# A helical minibinder on the strands of a polyketide cyclase

The surface this binder covers is mostly β-sheet, with adjoining loops, and mixes aliphatic side chains with polar and charged ones. It belongs to a polyketide cyclase from a Nitrosopumilaceae archaeon, and the 63-residue binder lays two helices across it. All structures and binding effects here come from computation, not measurement.

Target sequence: MTITFEKFTSVQIEQVFDVATDFESFQNKMGNFFPSIRIISVRPNTTLVEEHINLAGKEMVVMAKHIIEKPTLHETFIVGGDAKGSHITENFQQTSNGTKITITVDFKSKGKMRLSGMFSKGKFENEFPKIYDKLILIAES

Starting binder: MRRRRATAEDLARLAAALRFQFRRALRRYRRRRRRGGESEEEFWREFADFAADNIRAFLAFFQ

The two are predicted to dock like this:
């Protein structure tokens, strides 16, 4: 399934982008969404991360390849584990009043994940964007 | 720009991540087993599939 949504913040693009790509902090700052984050390997523009993700009490564990082009583009390719084949694009654009973030998610589910009920389109559309609401609160604090 | 081979540190991080995931999966399996839900054979099959998937993803990252 594919969803697209936008988020807006008064924070400058470089600052919000840095918060959005500081994966090591996610477990501490967004532990309700990311119970565990483990950096596996880091390259100049690419980071391999094992992520535990909790959406409204339903958990998945993924191996994610993050491609980072500061300060405008962050892509995530789920390359292993739950939701393998999923892709997230985060596009950051400077506005007169801060930053617009456009998020596109192409979400793939496996049989085990269907048992959670979290992976219906309506439920996913309501819950996934909340991660970015929290991210923005962190950037604005 | 230049691709790099996996280092011993990269391998150690992968191993630690898989060990952490094994412990988590085992705790969940033990909880389900008390409720009559999952066989030991199903648990090992599912974990082996998960681990293989992660190892393949790791290797692809360095190719």
């Amino acid at each position: 399934m594919t969803i697209t949504f936008e988020k807006f913040t008064s924070v400058q693009i470089e600052q919000v982008f840095d918060v959005a790509t500081d994966f090591e902090s996610f477990q501490n700052k967004m532990g309700n969404f990311f119970p565990s984050i483990r950096i596996i390997s880091v390259r100049p523009n690419t980071t391999l991360v094992e992520e535990h993700i909790n959406l409204a009490g339903k958990e998945m564990v993924v191996m994610a390849k993050h491609i980072i082009e500061k300060p405008t583009l962050h892509e995530t390719f789920i390359v292993g584990g739950d939701a393998k084949g999923s892709h997230i694009t985060e596009n950051f654009q400077q506005t007169s009043n801060g930053t617009k973030i456009t998020i596109t998610v192409d979400f793939k589910s496996k049989g085990k994940m269907r048992l959670s009920g979290m992976f219906s389109k309506g439920k996913f559309e309501n819950e996934f964007p909340k991660i970015y609401d929290k991210l923005i609160l962190i950037a604005e604090s | 720009m230049r691709r790099r081979r996996a280092t011993a540190e990269d391998l150690a991080r992968l191993a630690a991540a898989l060990r952490f995931q094994f412990r988590r999966a085992l705790r969940r399996y033990r909880r389900r087993r008390r409720r009559g839900g999952e066989s030991e054979e199903e648990f090992w099959r599912e974990f082996a599939d998960f681990a293989a998937d992660n190892i393949r993803a790791f290797l692809a990252f360095f190719q």

Each candidate is made from, and compared with, the parent sequence, meaning the leading design at that point.

## Candidate 1: R24D

Against this target, R24D is predicted to bind worse than the parent sequence. Arg24, on the binder's first helix, lies against target His52 and forms a salt bridge with Glu59. Aspartate would bring like charge toward that glutamate, a plausible cause, though the variant has no reliable pose to inspect.

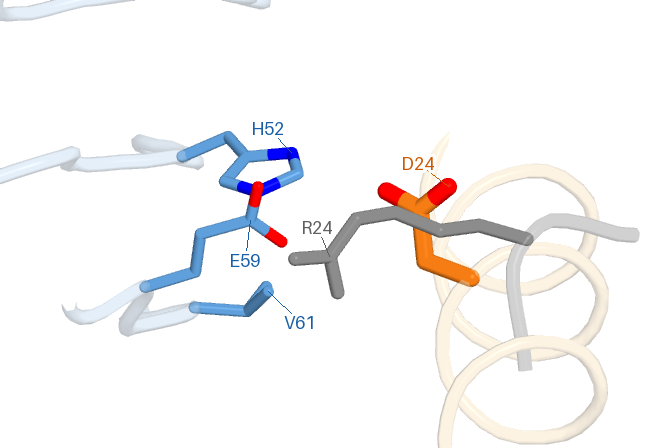
R24D near target His52, Glu59 and Val61, with the old side chain gray, the new one orange and target residues blue. Only one of the repeated predictions is pictured each time, with dashes for its possible hydrogen bonds; only those that persist from model to model count as bonds in the text.

## Candidate 2: F50L and D53A

Think of F50L with D53A as a large downgrade to predicted binding. On the second helix, Phe50 covers target Val61 and Gly81, while Asp53 pairs with Lys84 and hydrogen-bonds to the Gly81 backbone. The mutations remove both a ring and a charge, and either could explain why the complex can no longer be placed with confidence.

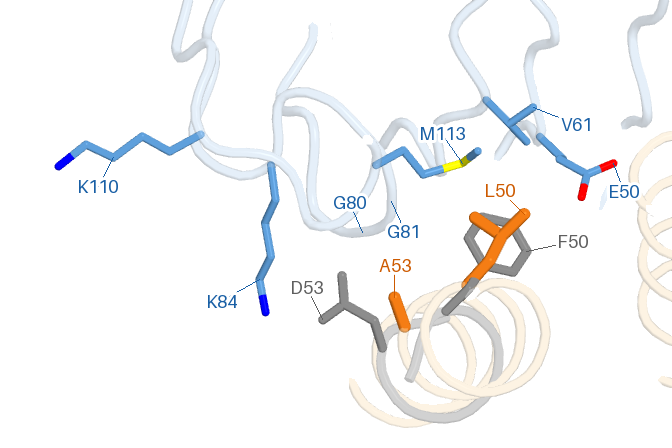
F50L and D53A with target Val61, Gly80, Gly81 and Lys84.

## Candidate 3: R13W and F62Y

Here's what R13W with F62Y does: it sharply lowers predicted affinity. Binder Arg13 rests on target Ile40, and Phe62 only grazes Ser41 and Arg43. No dependable pose emerges, so the two mutations cannot be weighed separately.

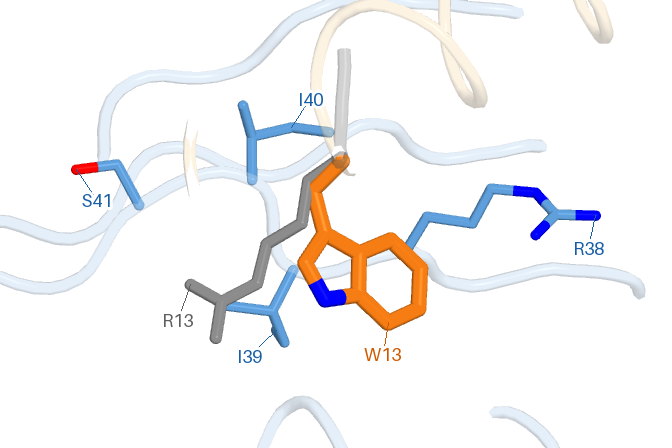
R13W beside target Arg38, Ile40 and Ser41.

## Candidate 4: R24Y

The R24Y variant is a better predicted binder than the parent sequence. Tyrosine gives up the salt bridge to target Glu59 but hydrogen-bonds to that residue's backbone and to Asp82, and leans on Val61. A ring with a polar tip seems well suited to this mixed patch. The pose also shifts, taking binder Phe20 from target Ser36 and Arg38 toward Glu50 and Val61. R24Y is carried forward.

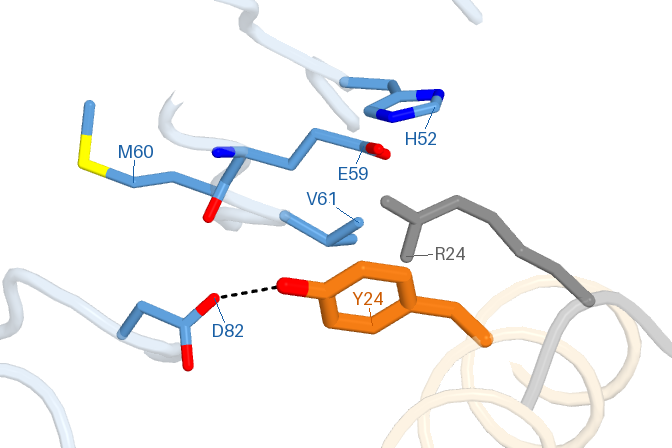
R24Y among target His52, Glu59, Val61 and Asp82.

## Candidate 5: R13F

Think of R13F as a major setback for modelled binding. The variant lacks a trustworthy pose, as the one carrying Trp13 did. Arginine's flexible chain may fit over target Ile40 in a way that a rigid ring cannot.

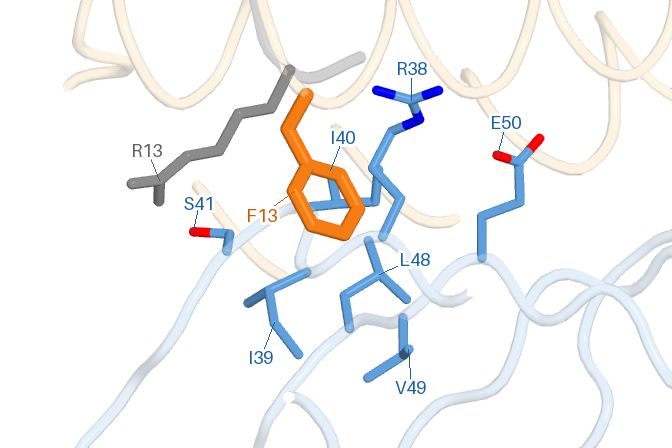
R13F laid onto the parent's pose, near target Arg38, Ile40 and Leu48.

## Candidate 6: R28S

Here's what R28S does to the binder: it lowers expected affinity. Arg28 reaches from the first helix to form a salt bridge with target Asp82. Serine, short and neutral, makes no lasting contact, so the lost ion pair is the likely cost.

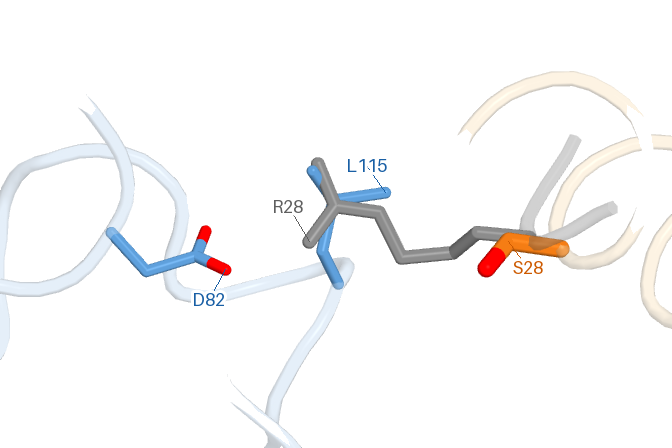
R28S near target Asp82 and Leu115.

## Candidate 7: D10E and F62H

With D10E and F62H, the design is predicted to bind better than the parent sequence. Both positions meet target Ser41. Glu10 keeps the aspartate's hydrogen bond and adds packing, while His62 turns a nonpolar contact into another hydrogen bond. Either could account for the gain, and both are carried forward.

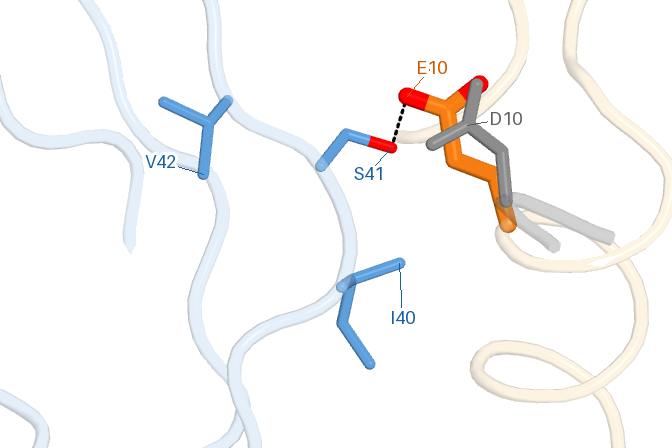
D10E beside target Ile40, Ser41 and Val42.

## Candidate 8: F58Y and F61D

Think of F58Y with F61D as a steep downgrade in computed binding. Binder Phe61 spreads across target Ser41, Arg43, Thr46, Thr47 and Leu48, whereas aspartate offers only a hydrogen bond to Ser41. Tyr58 keeps target Ile40 but loses Leu48, and binder Glu10 and His62 both lose their bonds to Ser41. The reduced aromatic packing probably matters, though neither mutation is tested alone.

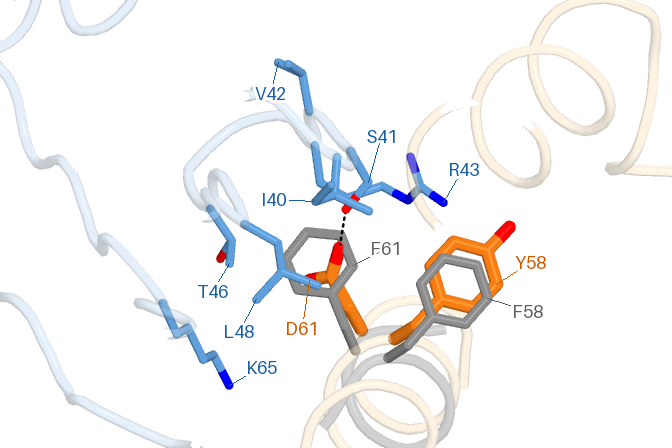
F58Y and F61D with target Ile40, Ser41, Arg43, Thr46 and Leu48.

## Candidate 9: R28H and H62W

Here's what R28H with H62W does: predicted affinity falls a long way. His28 does not sustain the arginine's contact with target Asp82. Trp62 merely brushes target Ser41 and Arg43, without the histidine's hydrogen bond. Two polar links go at once, and both losses may contribute.

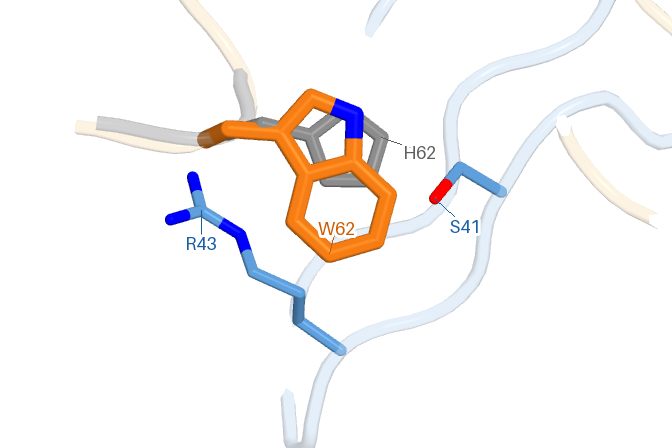
H62W next to target Ser41 and Arg43.

## Candidate 10: R13F and F61H

The variant with R13F and F61H is modelled as a far worse binder than the parent sequence. Arg13 on target Ile40 and Phe61 on the patch around Leu48 are both replaced, and the pose becomes uncertain. R13F is very damaging alone, so this says little about histidine at position 61.

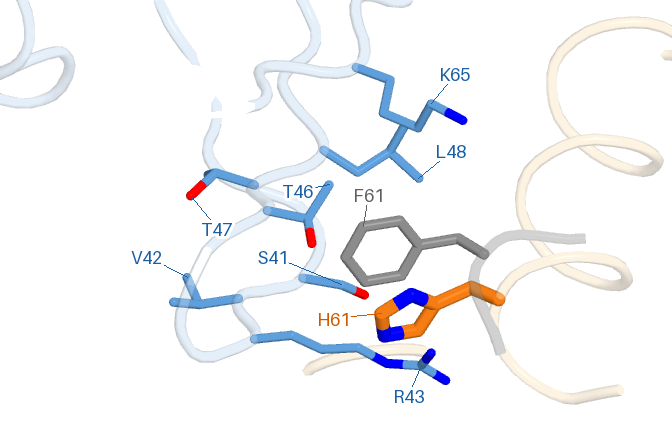
F61H laid onto the parent's pose, near target Ser41, Arg43, Thr46 and Leu48.

## Candidate 11: E10M

Think of E10M as a step down in predicted binding. Methionine still touches target Ser41 but loses the hydrogen bond that aspartate and glutamate both make. That suggests a preference for an acidic or polar tip here.

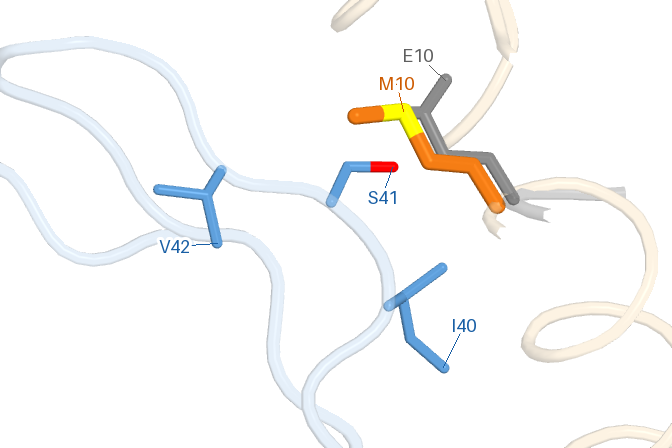
E10M beside target Ile40, Ser41 and Val42.

## Candidate 12: R28K and R32E

Here's what R28K with R32E does: it reduces computed affinity. Lys28 keeps the positive charge yet misses target Asp82, only skimming Met113. Glu32 loses the arginine's contact with target Lys112, despite its complementary charge. Arginine's reach and broad head may matter at position 28, but the second mutation clouds the comparison.

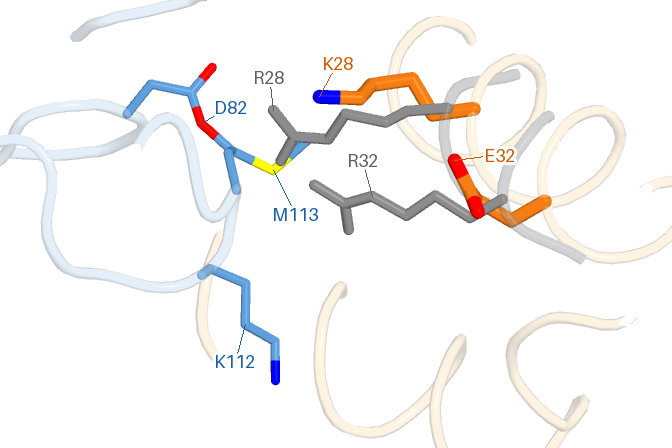
R28K and R32E near target Asp82, Lys112 and Met113.

## Candidate 13: F43Q and N54S

For this target, F43Q with N54S gives a better predicted binder than the parent sequence. Binder residue 43 has no stable target contact before or after, and Ser54 sits on target Met63 as asparagine did, so the local contacts do not explain the gain. Elsewhere, binder Arg31 pairs with target Glu59 and Phe50 reaches Val62, although binder Arg23 approaches the like-charged Arg38. Both mutations are carried forward.

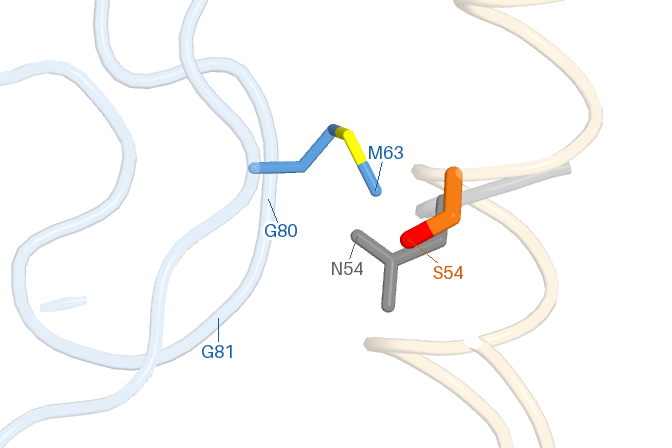
N54S with target Met63, Gly80 and Gly81.

## Candidate 14: F20R and Q21V

Think of F20R with Q21V as a heavy loss of expected affinity. Binder Phe20 lies on target His52 and Val61; arginine instead hydrogen-bonds to Ser36 and crowds the positive Arg38. Val21 touches target Glu50 and Met113 but cannot make glutamine's hydrogen bond to Glu50. Binder Tyr24 also loses its bond to Asp82, so there are several possible causes.

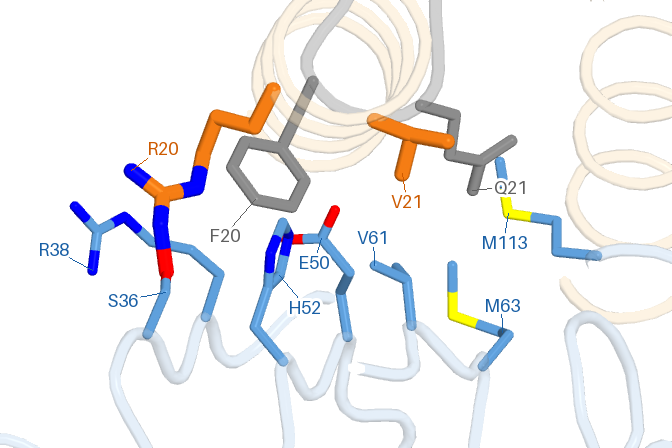
F20R and Q21V among target Ser36, Arg38, Glu50, His52 and Val61.

## Candidate 15: Y24R and F50L

Here's what Y24R with F50L does: it weakens predicted binding. The restored Arg24 touches only target Val61, losing Glu59 and Asp82. Leu50 also keeps only Val61, where phenylalanine extended over Val62, Met63, Gly80 and Gly81. The result fits the earlier preference for Tyr24, leaving the leucine's share unclear.

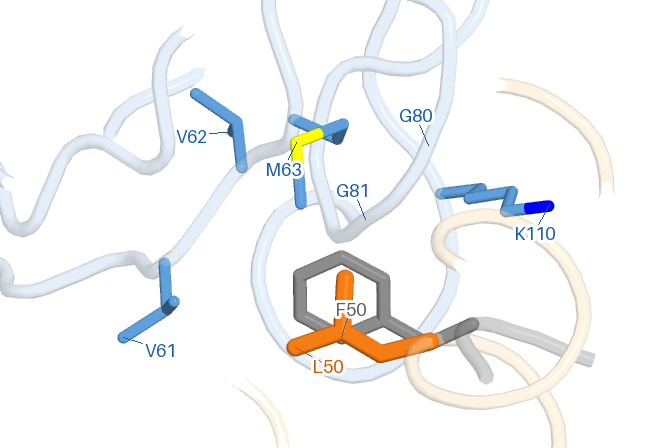
F50L over target Val61, Val62, Met63, Gly80 and Gly81.

## Candidate 16: R3D

The R3D variant is predicted to bind about as well as the parent sequence. Arg3, in the binder's N-terminal loop, has no persistent target contact, and aspartate hardly reaches target Arg43. Binder Glu10 loses its hydrogen bond to Ser41 without an evident net cost. The mutation is not kept.

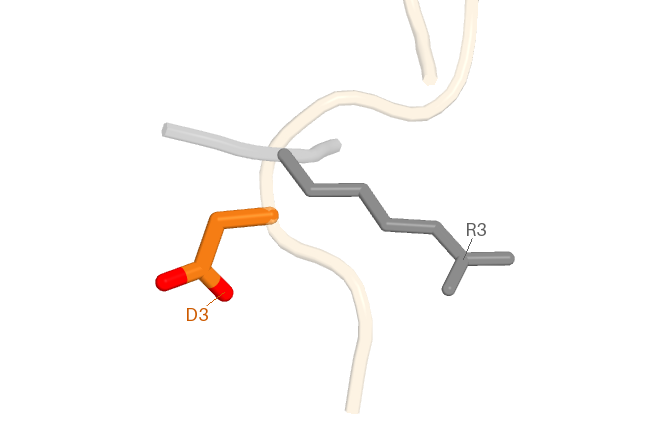
R3D with the parent laid onto the new pose and no target residue close enough to draw.

## The resulting design

The best design overall is candidate 13, which carries D10E, R24Y, F43Q, N54S and F62H. It is predicted to bind far better than the start, with a confidently modelled interface.

Final binder: MRRRRATAEELARLAAALRFQFRYALRRYRRRRRRGGESEEEQWREFADFAADSIRAFLAFHQ

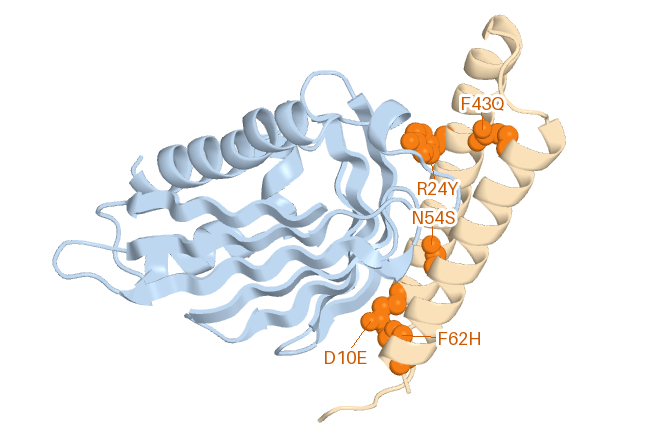
The final complex, with the target pale blue, the binder pale orange and side chains that differ from the start as orange spheres.

## What this target wants from a binder

The predictions favor aromatic cover of the sheet: binder Phe20 on target His52 and Val61, Phe50 from Val61 across to Gly81, Phe58 on Ile40 and Leu48, and Phe61 around Thr46 and Leu48. These rings were only changed alongside other mutations, so their individual importance is inferred.

Single mutations give firmer support to three binder positions: tyrosine at 24, linking target Glu59, Val61 and Asp82; arginine at 28, pairing with Asp82; and arginine at 13, lying over Ile40. The models also prefer glutamate to methionine at binder position 10. With less certainty, they favor binder His62 for target Ser41, Gln21 for Glu50 and Asp53 for Lys84.

They argue against aromatic rings at binder position 13, aspartate at 24, losing the salt bridge from 28, and trading the interface phenylalanines for smaller or charged side chains.